# Antibody Fv variants against prephenate dehydrogenase

The binder covers a mostly helical surface of prephenate dehydrogenase from Gammaproteobacteria, where exposed hydrophobic side chains lie among many acidic ones. It is an antibody Fv, numbered sequentially along each chain rather than by an antibody convention. All structures and outcomes described here come from computation, and none from measurement.

Target sequence: MSENLINQRIEDALKAIVPFALQADEILEGLSQENKAKFKAIFPEDSLFKASGNRFLPYMEEIDIDFKALPEPQDPAYETLLTSLVKKMEAVQLILQAFHQLRDYDDEEENPNRPLNS

Starting binder: VH: QVQLQQSGPRLVRPSQTLSLTCAISGDSVSSRSYKWSWIRQSPSRGLEWLGRTYYYRSWNNDYAVSVKSRITVNPDTSRNQFTLQLNSVTPEDTALYYCARRRIGPTAVGYYFDYWGQGTLVTVSS VL: QSALTQPASVSGSPGQSITISCTGTSSDIFGLYVVSWYQQHPDKAPKVLLYEVSKRPSGVSSRFSGSKSGNTASLTISGLQAEDQADYHCSSAASVPTWVFGGGTKLTVL

In silico complex, binder last:
Amino acid sequence: MSENLINQRIEDALKAIVPFALQADEILEGLSQENKAKFKAIFPEDSLFKASGNRFLPYMEEIDIDFKALPEPQDPAYETLLTSLVKKMEAVQLILQAFHQLRDYDDEEENPNRPLNS
Amino acid sequence: QVQLQQSGPRLVRPSQTLSLTCAISGDSVSSRSYKWSWIRQSPSRGLEWLGRTYYYRSWNNDYAVSVKSRITVNPDTSRNQFTLQLNSVTPEDTALYYCARRRIGPTAVGYYFDYWGQGTLVTVSS
Amino acid sequence: QSALTQPASVSGSPGQSITISCTGTSSDIFGLYVVSWYQQHPDKAPKVLLYEVSKRPSGVSSRFSGSKSGNTASLTISGLQAEDQADYHCSSAASVPTWVFGGGTKLTVL
């Protein structure tokens, strides 16, 4: 009963995160070389993740692998592995927030004369 | 009301260039909120995304790997349309071709094609 | 062959519920979080029914519902009607920026 509820909450969180991670990677793929350097800095070099790089999808793949590998709740390792998974999900959300903030700032620099009332 | 109206020839000879046009009404091809795609459909391959054009800071294009060497998708802001050119066609390029719109932007995540053109059946034959 | 597997055909009687599956490989698992479903009647362009697994655009009947489990997405049509007879396509994000479609499912209303 509680395992089904916890797994549903994790799946619901992934449903909320993954679409934005995919959108971010789509935007990153289309950036010029200069803009790619600016956005690379949002990705941590030292992290909870084995993955590293300048895209969200590898981090999401690691999260999915960890989720599918969660043991039964009575396993001694369950709480440690669940805590690690939740921290990874939170870390990706923070990276996504940084991405959106940098994108919003960068968009305003490109279009400083855009009418405010339109 | 948004509408996508396709035009172009229906018969193309092998080795020639297939050219199609998608005229947009009710919206702008240069809108930062949308990406404009070409998708084709054949009995053997089903629906197949070919590529797109969109405006973000400048005009951008993305193409499917399978056609990347032969495809060009160009916007035309003065006519509010976008075009498909597919070079060096073979009979395997015979398909029903659609243009389609997808929403994009920081405020919305829309991973679907909400408006489609009427379709243009293009036959590649000697 | 398409990267997303759909049954070639399904059938049902008026008033019944039917389900159409869309199965990817393990590499498609994330694309399926943005899976969309399209209805296509003969000689017509596809029309979106669902996006992001289960979200319905304005004007789409609540008889159309969607779900996902692992790398399989499902479209369910409840209260089957004669006008539901059509082809149904699923689509997901593939490697960025590309898209992949299922092979399509022909629904026959008996």

At the start, light-chain loops cover the target's Leu14, Val18, Pro19 and Leu22 and a neighbouring patch around Leu57 and Met60. Heavy-chain loops meet target Gln23, Glu26 and the acidic stretch around Asp107. Each trial is compared with the baseline, meaning the best design so far.

Trial 1. The form carrying heavy-chain Tyr54Gln and Tyr111Arg with light-chain Ile29Met is predicted to grip the target far less tightly. In the baseline, heavy-chain Tyr111 in CDR-H3 lies against target Leu22 and Gln23 and hydrogen-bonds to their backbone, while the other two positions only graze the target. The variant has no reliable modelled placement. Arginine may suit this partly hydrophobic site poorly, but its effect is not isolated.

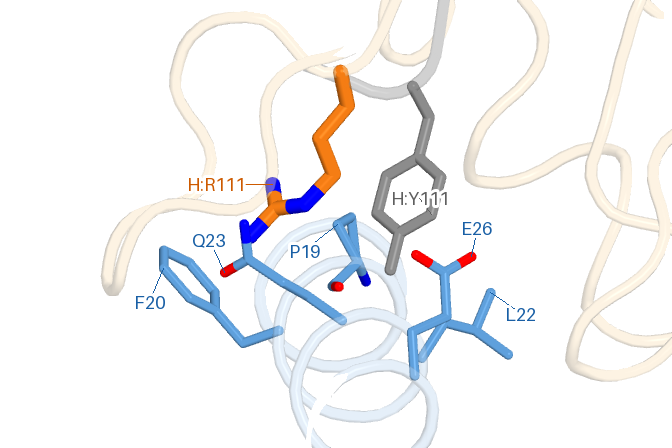
Heavy-chain Tyr111Arg beside target Leu22, Gln23 and Glu26, with the old side chain gray, the new one orange and target residues blue. The close-ups each come from a single predicted structure, whose polar contacts are dashed; the discussion ignores those that don't recur across predictions.

Trial 2. Heavy-chain Arg32Thr with light-chain Tyr33Phe is a loser for predicted binding, by a wide margin. Heavy-chain Arg32 in CDR-H1 forms a salt bridge with target Asp107. Light-chain Tyr33 in CDR-L1 rests on target Leu14, Lys15 and Val18 and hydrogen-bonds to Glu11. The replacements remove the charge and the hydroxyl behind these polar contacts, so either could be costly, though the variant yields no dependable complex to inspect.

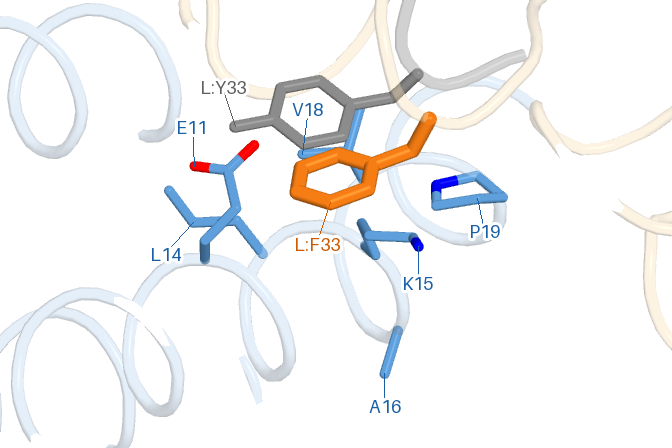
Light-chain Tyr33Phe, laid onto the earlier design's pose, near target Glu11, Leu14, Lys15 and Val18.

Trial 3. For heavy-chain Asn60Thr with light-chain Tyr33Gln and Ala93Phe, predicted binding is sharply down. Heavy-chain Asn60 in CDR-H2 only brushes target Gly30, and light-chain Ala93 in CDR-L3 makes no lasting contact. Losing the aromatic ring over target Leu14 and Val18 is a plausible cause. However, the variant's position is uncertain, and the bulky new phenylalanine could also disturb the binder.

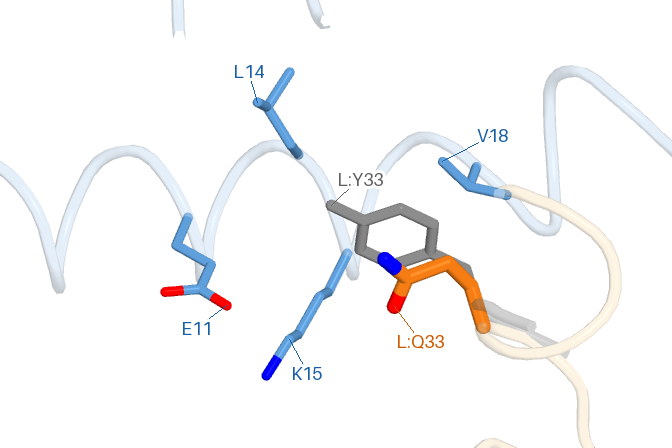
Light-chain Tyr33Gln with target Glu11, Leu14, Lys15 and Val18.

Trial 4. Introducing heavy-chain Arg57Lys and Tyr111Ile with light-chain Tyr33Trp greatly lowers predicted affinity. Heavy-chain Arg57 in CDR-H2 pairs with target Asp106, Asp107 and Glu110, and lysine preserves its charge. The other replacements remove two hydrogen-bonding tyrosines and change the shapes presented to the target helix, which may matter more. No trustworthy arrangement emerges to test this, and the starting design remains the baseline.

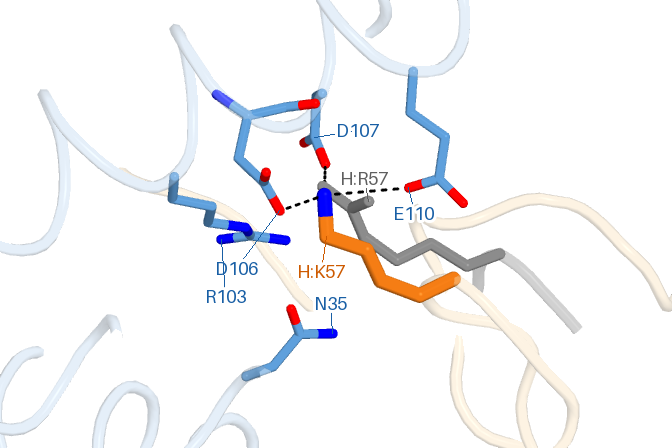
Heavy-chain Arg57Lys near target Asp106, Asp107 and Glu110.

Trial 5. The variant with heavy-chain Lys35Arg and Arg57Ser surpasses the baseline in predicted binding. Arginine at heavy-chain position 35, in CDR-H1, keeps the salt bridge to target Glu26, while the serine gives up the salt bridges of Arg57. Nearby, heavy-chain Arg32 picks up target Glu110, heavy-chain Tyr56 shifts its packing from target Asp107 to Ile27, and heavy-chain Ile104 meets target Gln23. The broader guanidinium group may engage Glu26 better, or the small serine may let its neighbours settle. Both replacements are carried forward.

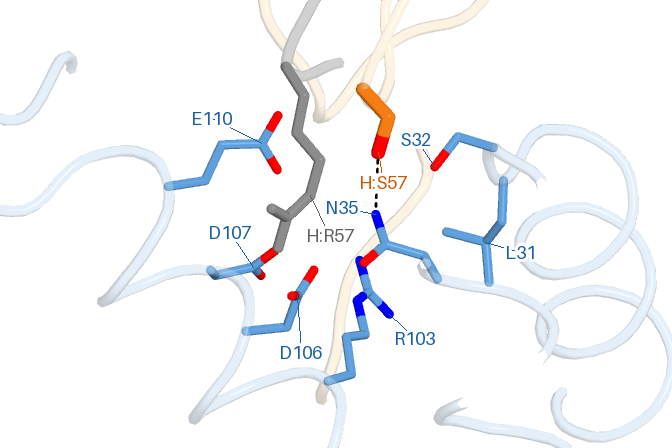
Heavy-chain Arg57Ser among target Leu31, Asn35, Asp106, Asp107 and Glu110.

Trial 6. The heavy-chain Arg35Met and Arg103Leu form is expected to hold the target much less tightly. Methionine cannot sustain the salt bridge to target Glu26, whereas heavy-chain Arg103 in CDR-H3 has no consistent contact to lose. The missing bridge is the simplest explanation, although both replacements remove positive charge opposite an acidic surface and the complex cannot be modelled with confidence.

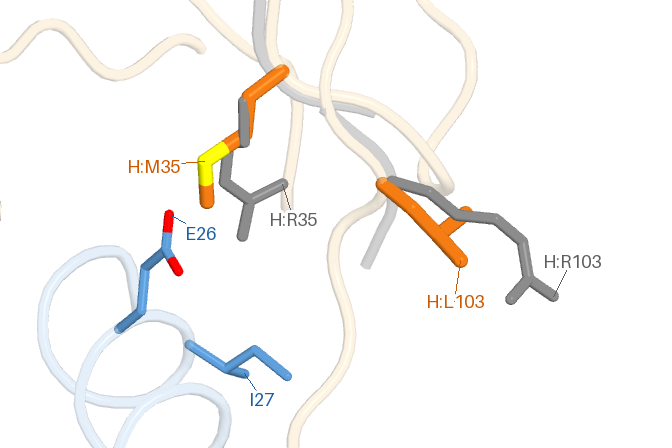
Heavy-chain Arg35Met and Arg103Leu, laid onto the earlier design's pose, with target Glu26 and Ile27.

Trial 7. Heavy-chain Asn60Gln with light-chain Tyr33Ile counts as a large loss for modelled binding. In this baseline the tyrosine covers target Leu14, Lys15 and Val18 and hydrogen-bonds to Asp64. Isoleucine reaches only Val18 and Pro19, and light-chain Val34 and Glu52 lose their packing against target Leu22 and Pro19, respectively. New contacts, including the glutamine against target Gly30, apparently do not make up for the ring.

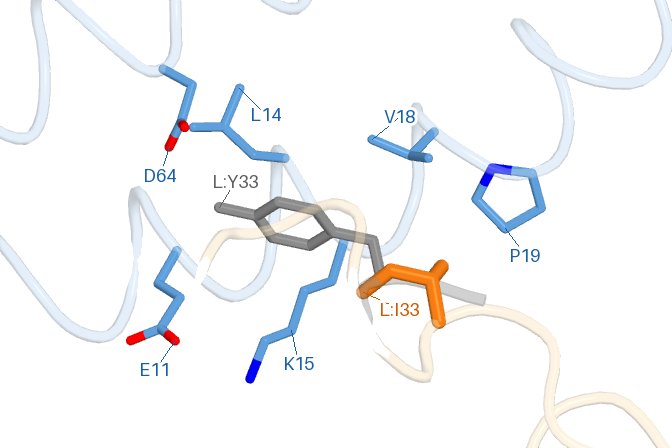
Light-chain Tyr33Ile with target Leu14, Lys15, Val18, Pro19 and Asp64.

Trial 8. For heavy-chain Val109Pro, computed binding is up. Proline touches the same target residues as valine, namely Pro19, Phe20 and Gln23, so its contacts do not explain the gain. Its ring may steady CDR-H3 in a suitable shape. Elsewhere, heavy-chain Asn60 gains a hydrogen bond to the backbone of target Gly30. The proline joins the baseline.

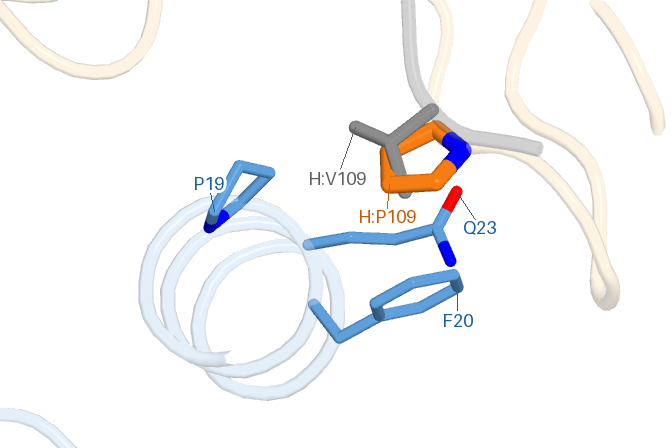
Heavy-chain Val109Pro beside target Pro19, Phe20 and Gln23.

Trial 9. Introducing heavy-chain Pro106Gln leaves predicted affinity about the same. This CDR-H3 proline only skims the target, whereas glutamine hydrogen-bonds to target Asp104. Meanwhile, heavy-chain Tyr111 loses a hydrogen bond to target Glu26, so the changes may cancel. The replacement is not kept.

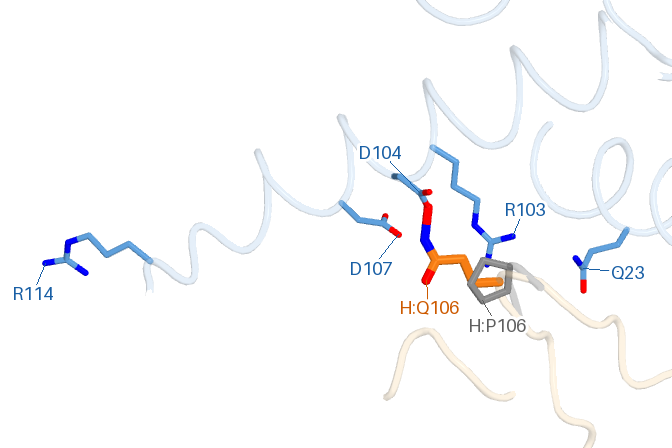
Heavy-chain Pro106Gln near target Arg103, Asp104 and Asp107.

Trial 10. With heavy-chain Ala108Glu and light-chain Gly31Tyr, modelled binding exceeds that of the baseline. The new CDR-L1 tyrosine lies against target Leu22, where glycine offers no stable contact. In CDR-H3, Ala108 only grazes target Phe20, but Glu108 and its neighbour Pro109 both make backbone hydrogen bonds to target Gln23. Added hydrophobic cover or a better seated loop could outweigh the loss of contact between heavy-chain Asn60 and target Gly30. Both replacements are retained.

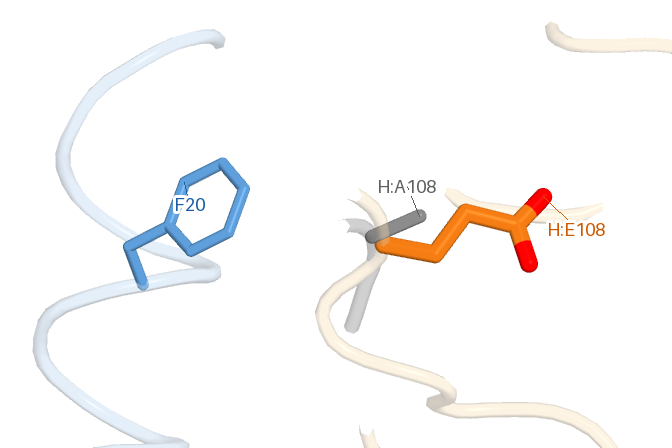
Heavy-chain Ala108Glu beside target Phe20.

Trial 11. The heavy-chain Asn60Glu form is predicted to grip the target about as tightly as the baseline. Either side chain makes only glancing contact with target Gly30, which suggests a tolerant position at the rim. A new contact between light-chain Ile29 and target Asp64 brings no evident benefit, and asparagine stays.

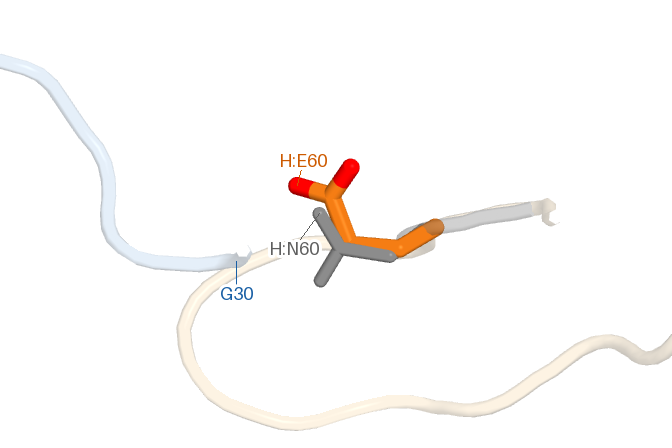
Heavy-chain Asn60Glu beside target Gly30.

Trial 12. Heavy-chain Arg102Tyr is a loser for predicted binding. The CDR-H3 arginine forms a salt bridge with target Glu26, while tyrosine lies against that glutamate and offers a neutral hydrogen bond. Heavy-chain Pro109 also loses its backbone bond to target Gln23. Since extra packing elsewhere does not compensate, Glu26 appears to prefer a charged partner, and arginine stays.

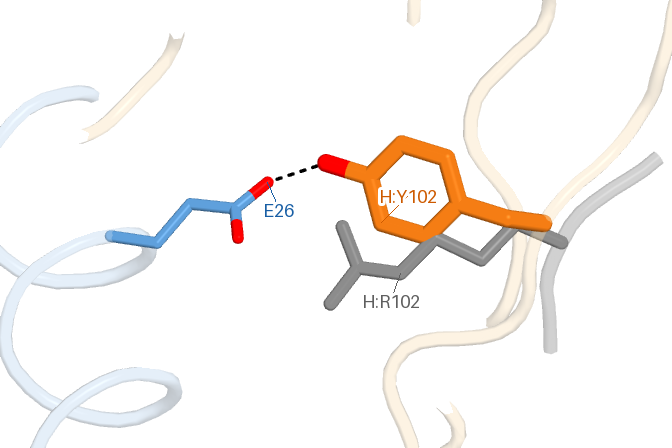
Heavy-chain Arg102Tyr with target Glu26.

Trial 13. For heavy-chain Arg102His with light-chain Tyr33Trp, computed binding is steeply down. Histidine, shorter and mostly uncharged, no longer holds target Glu26. Tryptophan still covers target Leu14, Lys15 and Val18, but touches Glu11 without the tyrosine's hydrogen bond. Both polar losses probably contribute, in unknown shares, and neither replacement is kept.

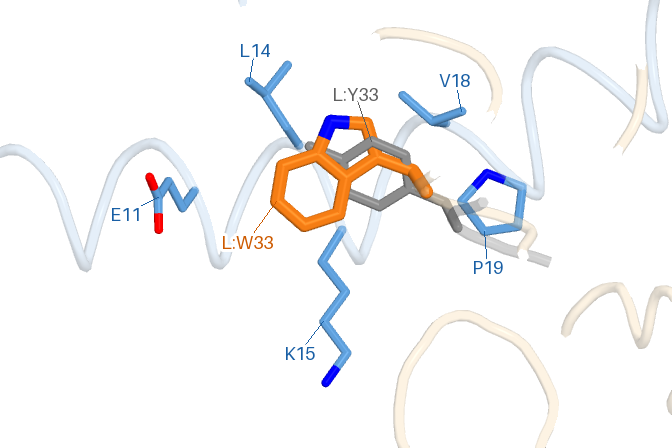
Light-chain Tyr33Trp with target Glu11, Leu14, Lys15 and Val18.

Trial 14. Introducing heavy-chain Tyr111His with light-chain Phe30Leu and Pro97Thr raises predicted affinity. Histidine stays against target Leu22 and Gln23, trading the tyrosine's hydrogen bonds for one to the backbone of Pro19, which it also rests against. The CDR-L1 leucine keeps contact with target Leu57, Met60, Glu61 and Asp64 but gives up Val18. The CDR-L3 threonine reaches target Glu29, where proline makes no persistent contact. No single replacement can be credited, and all three enter the baseline.

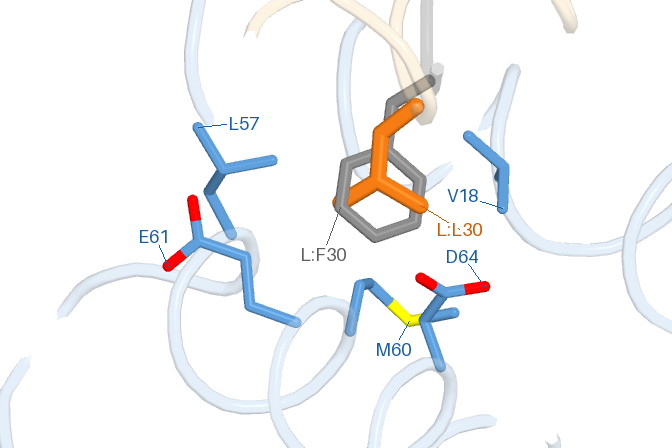
Light-chain Phe30Leu among target Val18, Leu57, Met60, Glu61 and Asp64.

Trial 15. Predicted binding by the heavy-chain Pro109Val and His111Asn variant resembles that of the baseline. Both positions lose their hold on the target around Pro19, Phe20, Leu22 and Gln23. Heavy-chain Thr107 now meets target Phe20, and light-chain Tyr31 meets target Leu57. These gains may compensate, but the contacts do not fully explain the even result. The baseline is unchanged.

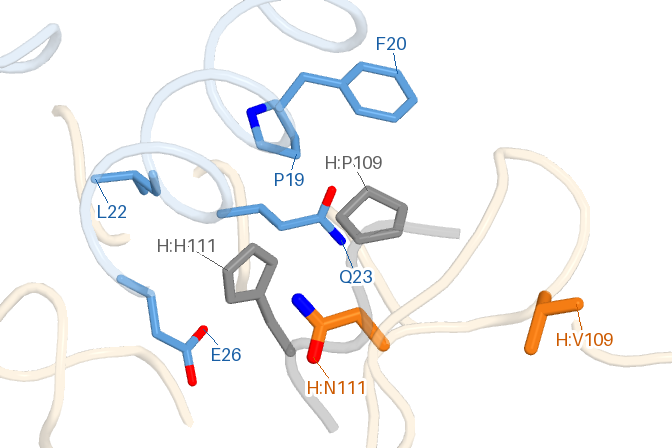
Heavy-chain His111Asn and Pro109Val near target Pro19, Phe20, Leu22 and Gln23.

The best design overall comes from trial 14 and is predicted to bind far better than the start. It carries heavy-chain Lys35Arg, Arg57Ser, Ala108Glu, Val109Pro and Tyr111His, with light-chain Phe30Leu, Gly31Tyr and Pro97Thr. Its interface is modelled with confidence.

Final binder: VH: QVQLQQSGPRLVRPSQTLSLTCAISGDSVSSRSYRWSWIRQSPSRGLEWLGRTYYYSSWNNDYAVSVKSRITVNPDTSRNQFTLQLNSVTPEDTALYYCARRRIGPTEPGHYFDYWGQGTLVTVSS VL: QSALTQPASVSGSPGQSITISCTGTSSDILYLYVVSWYQQHPDKAPKVLLYEVSKRPSGVSSRFSGSKSGNTASLTISGLQAEDQADYHCSSAASVTTWVFGGGTKLTVL

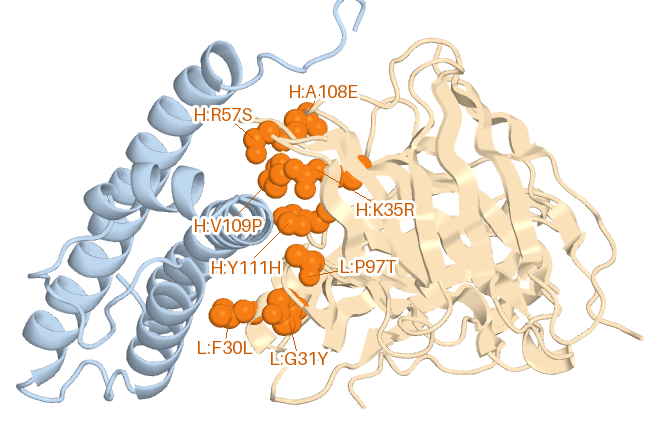
The whole final complex, with the target pale blue, the binder pale orange and side chains that differ from the start as orange spheres.

The predictions favor positive charge around target Glu26, supplied by heavy-chain Arg35, Arg52 and Arg102, with the most direct evidence at position 102. They also favor tyrosine at light-chain position 33, where the ring covers target Leu14, Lys15 and Val18 and the hydroxyl reaches a carboxylate. Every variant lacking it fares far worse, although each carries other replacements too. Heavy-chain Arg32 and Tyr56 hold target Asp107, while a small serine suffices at heavy-chain position 57.

Around target Pro19 to Gln23, the favored design combines backbone hydrogen bonds from CDR-H3 with packing by heavy-chain Pro109 and His111 and light-chain Tyr31, though CDR-H3 tolerates some rearrangement. Light-chain Leu30 provides hydrophobic cover for target Leu57 and Met60. The predictions argue against neutralizing the partners of Glu26 or replacing light-chain Tyr33 and, less certainly, against arginine or isoleucine at heavy-chain position 111.